Biochemist: The target is a ricin B lectin domain-containing protein from Entomobryomorpha: MGTRVIKLLVHFTVLCILCSNSNAETDFEDGKFFIVSSVATGKAMTLSGGPTFPKGASVVTSAWIARDTQTWLALAESSKKEGRVIGGSKKFVLIPQQQSWNWKDFVSNGDVNITLETLPPNTMVLTLDSTAVNLTQEVYADESSQKWVVEDVGEGEVLIKNWGNQQCIRNFDHKNLNFLENIRKRIDNFFGVFRKKKPSPLGTLACASEDISERWTLEPAYVLNFKSG

The starting nanobody, numbered sequentially along its chain, is: QVQLVESGGGLVQAGGSLRLSCAASGRTSRIRVMGWFRQAPGKERESVAAIVTRSGYTHYADSVKGRFTISRDNSKNTVYLQMNSLKPEDTAVYYCAASLRYGYVFEGYYDYWGQGTQVTVSS

The two are predicted to dock like this:
């Protein structure tokens, strides 16, 4: 049984588990992986920039295809290790499963045993970039721009707020989200300009719970890509 | 706990149109995606179209883009597939499906299925 076959079997098994046992969550959970899906489009929060996935790579939405670029480990900030405030007060750092290191070294009995204090060096995390425009991955540096708070807005949907700027993650791929981009598309069509369409990076805007482009679902996932040792 | 009932299949000449309906009943509030799949004789079942129930966002297989339109009645939990400019290769059993998750094209993500309705396109 080759490594390629084992990867395919694990991939398929996770799909079946998600089908039979998944429930949308109203918050992240420390030490657990999540699929973060846009209510507006049904697409998953996705690390782009492959195959290298460099520092500064954009985070976008893309169709779910069960890849490690689309699953996110949530780690709670531990300023009060025993304390947790219900209703979205708890701050999380979000870590794409796509990393340069092997998750096998950090999983015991099916549980991830990494904490923010024990992260490998150069671990990449979801970050509101230095221009405060786009979500990217950056090396974890305990910055407020790298911390996220969830607000339950009912019906299994949430807002995801950046602690640094207090704004909510917004899916700009929804058709009515970007007035200037729509104008550019009209100009391109008029002049027959061909552009390769790329997903827009995610960003933040003022929180508006009624705006479907700011609504997300959180679905538990498992680490899919253990390597044999 | 969700039941799906398709209707509207039948025999039609090439170049013609049909409209399929899928009525969902039961505990429908958690349905995230409704979609249509089809299976021709001797082929695997394939995704045709999907609609996100919350937003109306749609996805289509390349083979049907521009010819088929998926839509949803806001008040009835009913999804429609308008099929125009039909070709003999569109002949298949068409299945309505509903998912509690955002899986679009992956039939393993669909939790509920109808019994199917035959569409036959004669040349």
């Amino acid at each position: 049984m080759g490594t390629r076959v084992i990867k395919l079997l694990v991939h398929f098994t996770v799909l079946c588990i998600l089908c039979s046992n998944s429930n949308a969550e109203t918050d992240f959970e420390d030490g657990k992986f999540f699929i973060v899906s846009s209510v507006a489009t049904g697409k998953a929060m996705t690390l782009s920039g492959g195959p290298t996935f460099p520092k500064g790579a954009s985070v976008v939405t893309s169709a779910w295809i069960a890849r490690d670029t689309q699953t996110w480990l949530a780690l709670a900030e531990s300023s009060k290790k025993e304390g947790r405030v219900i209703g979205g007060s708890k701050k999380f750092v979000l870590i794409p499963q796509q990393q340069s290191w092997n998750w096998k070294d950090f999983v015991s009995n099916g549980d991830v045993n990494i904490t923010l204090e024990t992260l490998p060096p150069n671990t990449m995390v979801l970050t509101l970039d230095s221009t405060a425009v786009n979500l990217t991955q950056e090396v974890y540096a305990d910055e407020s721009s790298q911390k996220w708070v969830v607000e339950d807005v009912g019906e299994g949907e949430v807002l995801i707020k950046n602690w640094g700027n207090q704004q909510c993650i917004r899916n700009f791929d929804h058709k009515n989200l970007n007035f200037l981009e729509n104008i550019r598309k009209r100009i391109d069509n008029f002049f027959g300009v061909f552009r390769k369409k790329k997903p827009s990076p995610l960003g933040t805007l003022a929180c508006a719970s009624e705006d479907i482009s700011e609504r997300w679902t959180l679905e538990p996932a498992y680490v899919l890509n253990f390597k044999s040792g | 706990q969700v039941q799906l009932v398709e209707s509207g299949g039948g025999l039609v000449q090439a170049g013609g149109s049909l409209r399929l309906s899928c009525a969902a009943s039961g505990r429908t509030s958690r349905i995230r995606v409704m979609g249509w799949f089809r299976q021709a004789p001797g082929k695997e079942r394939e995704s045709v179209a999907a609609i996100v129930t919350r937003s109306g966002y749609t996805h289509y297989a390349d083979s049907v883009k521009g010819r088929f339109t998926i839509s949803r009645d806001n008040s009835k939990n009913t999804v429609y597939l308008q099929m125009n400019s039909l070709k003999p290769e569109d002949t298949a059993v068409y299945y309505c499906a509903a998912s509690l998750r955002y899986g679009y094209v992956f039939e393993g993500y669909y939790d509920y299925w109808g019994q199917g309705t035959q569409v036959t396109v004669s040349s």

Structural biologist: All structures and binding effects here are computed predictions, not laboratory measurements.

Biochemist: What does R54S do in the nanobody's CDR2?

Structural biologist: It is predicted to diminish binding. R54 rests against the target's V39, E157 and I212 and forms a salt bridge with E157, despite the target's positive R215 nearby. Serine lacks that reach and charge, and the mutant has no reliable placement.

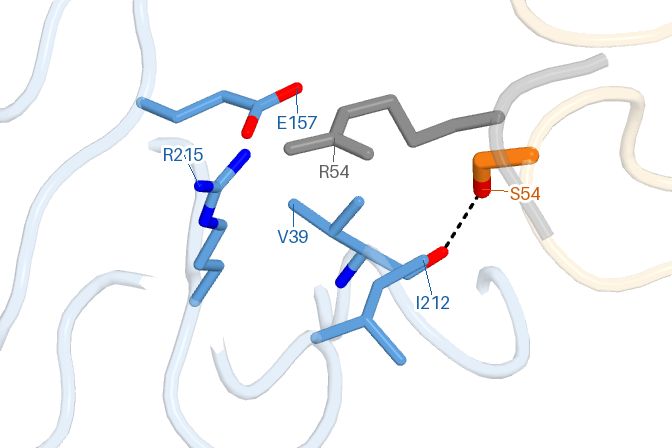
R54S beside target V39, E157, I212 and R215, with the old side chain gray, the new orange and the target blue. Throughout, dashed lines are the polar contacts of just the one model drawn; some don't hold up in repeat predictions, and the text doesn't count them.

Biochemist: And R54H?

Structural biologist: Predicted affinity falls, again without a dependable pose. Histidine is shorter than arginine and mostly neutral, so it probably cannot replace the salt bridge.

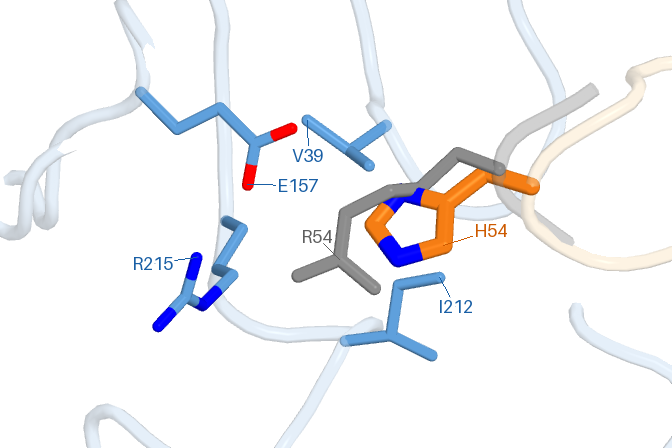
R54H with target V39, E157, I212 and R215.

Biochemist: How about Y102N, in CDR3?

Structural biologist: That is predicted to boost binding, and becomes the reference. Tyrosine lies against the target's S37, G42 and T217. Asparagine keeps the first two contacts and hydrogen-bonds to T217 and the S38 backbone, suggesting that a compact amide suits this polar patch. The nanobody's V52 and Y104 also gain packing on target T41 and K43 respectively, while its R54 loses packing on E157.

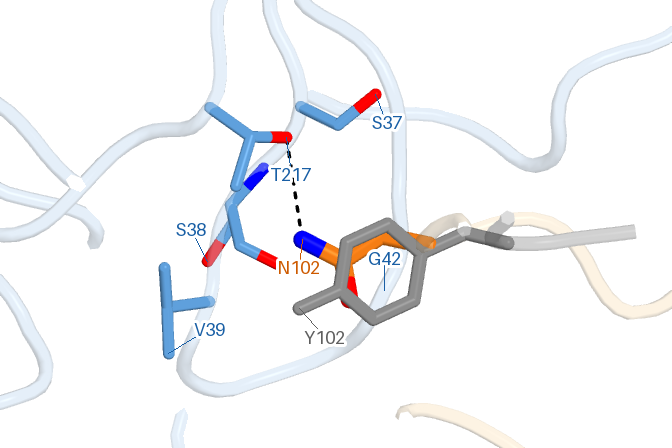
Y102N with target S37, S38, G42 and T217.

Biochemist: What happens with V52N in CDR2?

Structural biologist: It is computed to be highly unfavorable. Valine sits against the target's T41, whereas the mutant finds no convincing pose. A polar amide may be a poor substitute for that nonpolar contact.

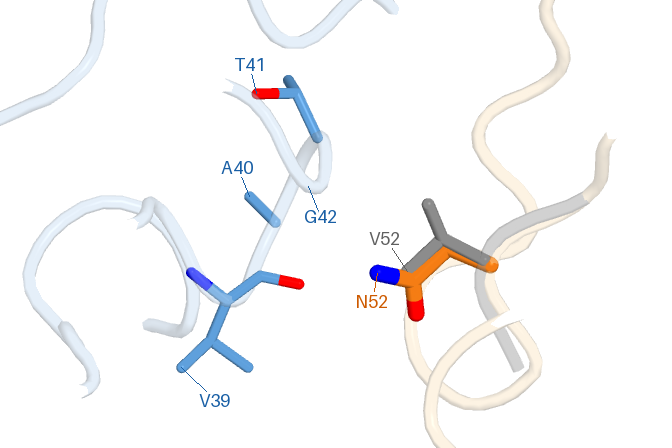
V52N, overlaid on the reference pose, near target A40, T41 and G42.

Biochemist: And V52S?

Structural biologist: Predicted affinity falls sharply, and the placement is uncertain. Serine is smaller and more polar, so it too may give up valine's fit against target T41.

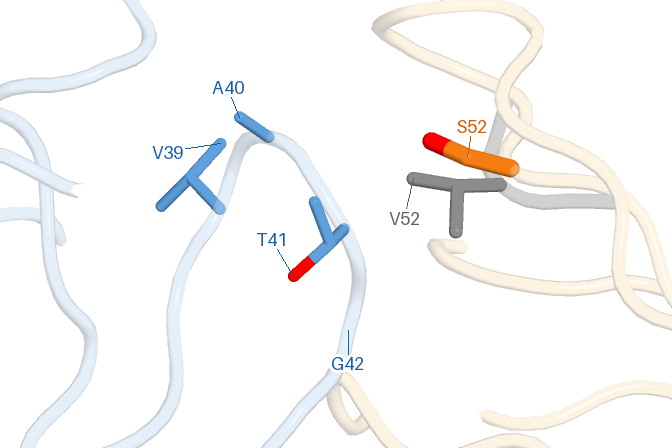
V52S, overlaid on the reference pose, near target A40, T41 and G42.

Biochemist: What about S55K in CDR2 with Y109F in CDR3?

Structural biologist: The pair is predicted to be very damaging. S55 hydrogen-bonds to the target's A40 backbone and touches A40 and H174, while Y109 leans on target W64. The mutant has no trustworthy pose. Lysine might crowd serine's site, but the two effects cannot be separated.

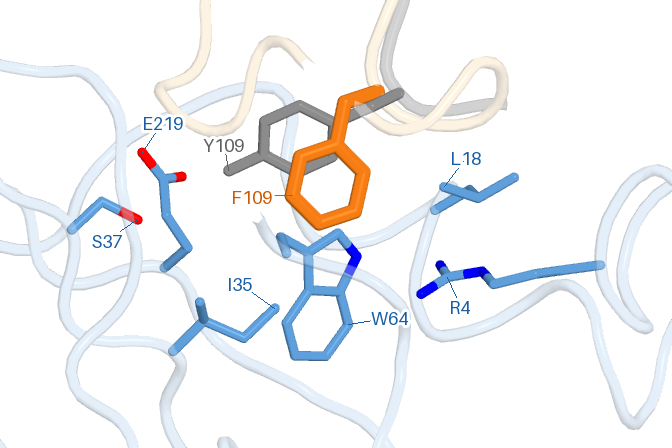
Y109F of the double mutant, overlaid on the reference pose, near target S37, W64 and E219.

Biochemist: How does G108S fare in CDR3?

Structural biologist: It is computed to be unfavorable. Glycine makes no lasting target contact, and serine gains one with the target's F12. That doesn't explain the decline, though the loop may need glycine's flexibility.

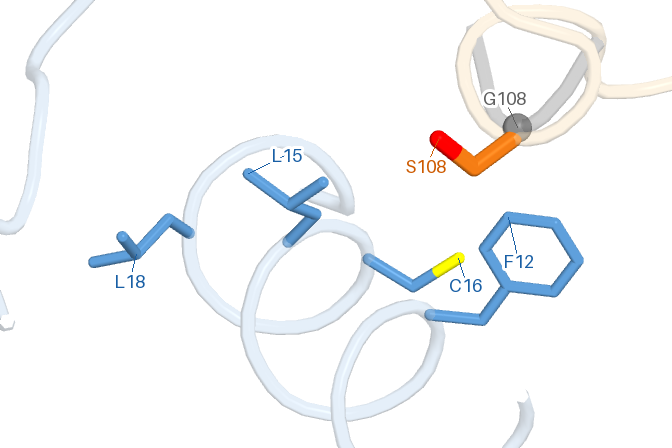
G108S with target F12, L15, C16 and L18.

Biochemist: And its neighbor, with E107Q?

Structural biologist: Predicted affinity falls. The mutation removes a negative charge, but neither side chain consistently touches the target, so the contacts leave this unexplained.

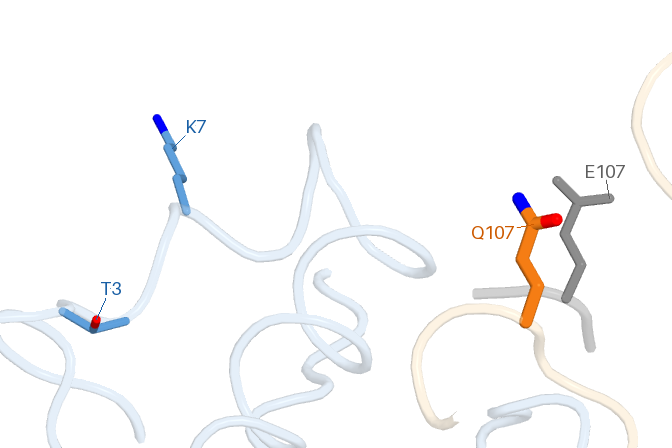
E107Q with target T3 and K7.

Biochemist: What comes of V52I together with R101Y in CDR3?

Structural biologist: They are predicted to diminish binding greatly. In the reference, V52 meets target T41 and R101 meets target E219; the mutant cannot be placed reliably. Either the added bulk at 52 or the exchange of a positive chain for a ring at 101 could be responsible.

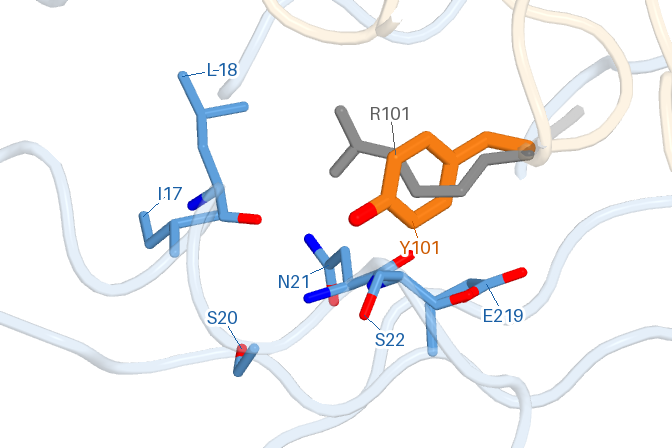
R101Y of the double mutant, overlaid on the reference pose, near target L18, S20 and E219.

Biochemist: What does V105L do in CDR3?

Structural biologist: It is predicted to be tolerated, with essentially no change. Valine contacts the target's A63; leucine contacts W64 instead, and the pose shifts. One nonpolar contact seems to replace another, and the reference stays.

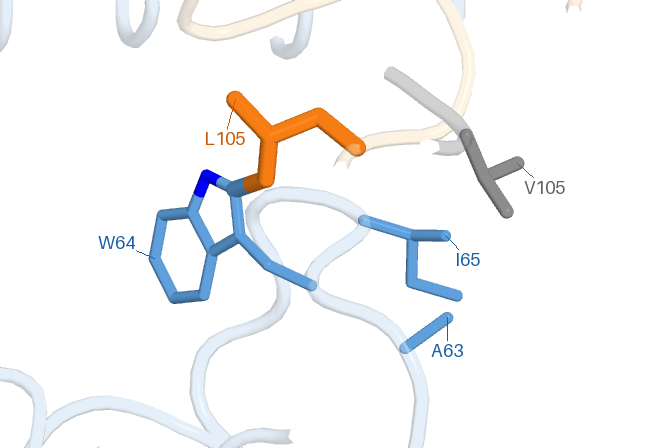
V105L with target A63, W64 and I65.

Biochemist: And F106L with Y109F, both in CDR3?

Structural biologist: This mutant is predicted to be advantageous and becomes the reference. F106 packs against target I6 and W64, and Y109 against W64, yet neither replacement holds a steady contact. The nanobody's N102 gains packing on target T217, but that hardly explains the improvement, and neither mutation can be credited alone.

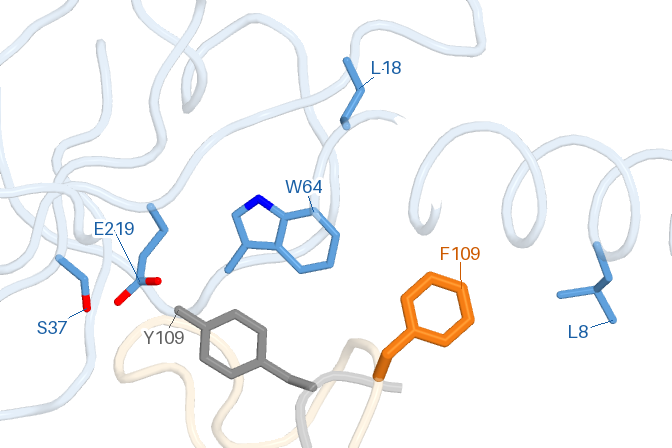
Y109F of the double mutant, with target S37, W64 and E219.

Biochemist: What about R54I?

Structural biologist: Predicted affinity falls steeply, with no credible pose. Isoleucine could in principle suit the target's V39 and I212, but cannot pair with E157. All three replacements suggest that arginine's length and charge matter.

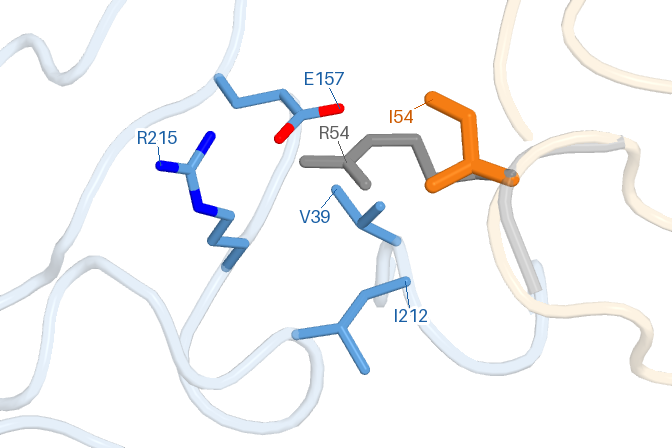
R54I, overlaid on the reference pose, near target V39, E157, I212 and R215.

Biochemist: How does R101A fare?

Structural biologist: It is computed to be strongly unfavorable. Arginine only grazes target E219 and P220, and alanine still brushes E219, but the pose shifts. The nanobody's H59 loses its hydrogen bond to the target's T41 backbone and its contact with K43. Its N102 trades a hydrogen bond to target S37 for one to T217, and both N102 and V105 gain packing. Arginine may help orient the binder.

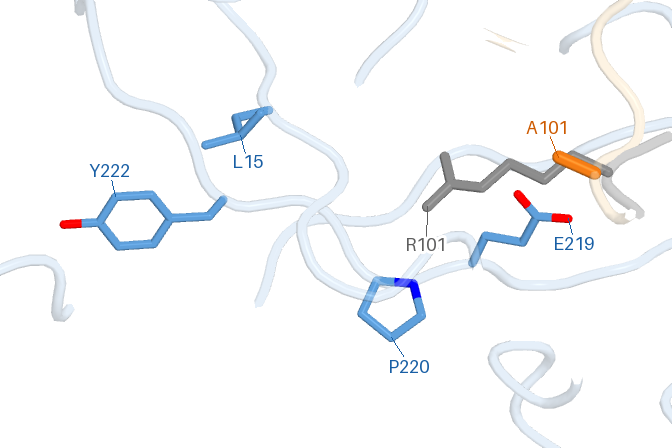
R101A with target E219, P220 and Y222.

Biochemist: And R101V?

Structural biologist: That is predicted to be severely damaging, leaving no dependable placement. Like alanine, valine is short and uncharged, so a long positive chain near target E219 may matter more than its light contact suggests.

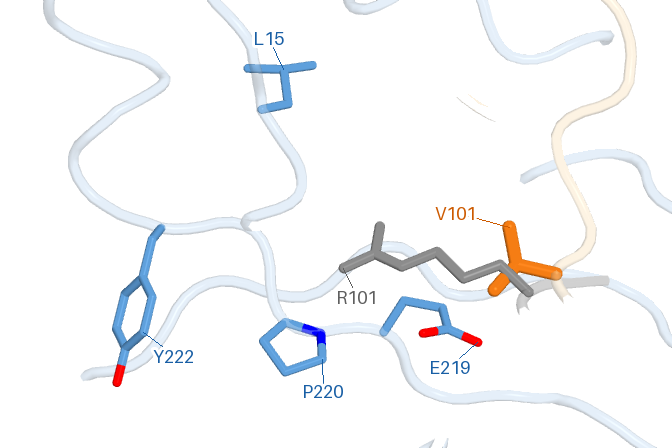
R101V, overlaid on the reference pose, near target E219, P220 and Y222.

Biochemist: What does V105G do?

Structural biologist: It is predicted to boost binding and is carried forward. Valine now lies against target G42, while glycine just skims W64. The nanobody's Y104 gains hydrogen bonds to the target's T41 and W64 backbones, and L106 settles against target I65, although H59 loses its hold on T41 and K43. Since leucine is tolerated here, glycine may help through flexibility more than by relieving crowding.

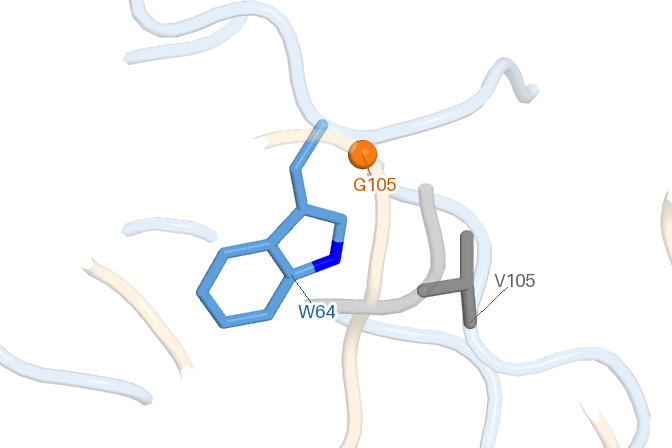
V105G near target W64, with the previous binder overlaid on the new pose.

Biochemist: Which design is best overall?

Structural biologist: The one carrying Y102N, V105G, F106L and Y109F. Its predicted binding is far better than the starting design's, with moderate confidence in the interface: QVQLVESGGGLVQAGGSLRLSCAASGRTSRIRVMGWFRQAPGKERESVAAIVTRSGYTHYADSVKGRFTISRDNSKNTVYLQMNSLKPEDTAVYYCAASLRNGYGLEGFYDYWGQGTQVTVSS

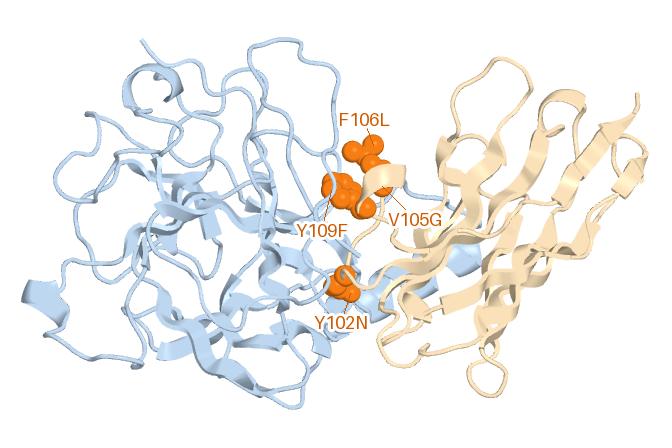
The final complex, with the target pale blue, the binder pale orange and the mutated side chains as orange spheres.

Biochemist: So what does this target want from a binder?

Structural biologist: The predictions favor arginines facing its acidic residues: R54 pairing with target E155 and E157, R32 with E157, and R101 lying against E219 and W64. In CDR2 they favor valine at 52 against target T41, with S55 and Y57 hydrogen-bonding to the A40 backbone and K43 respectively. R32 and Y57 are never varied, so their roles rest on contacts alone.

In CDR3 they favor a small amide at 102, bonding to target S37 and S38, and glycine at 105, beside Y104 and its bonds to the target backbone. In the final model, nonpolar L106 covers target I65, and F109 covers I6, W64 and A66.

They argue against shorter, uncharged residues at 54 or 101, polar ones at 52, and the mutations E107Q and G108S, even though those two positions make no steady target contact in the reference.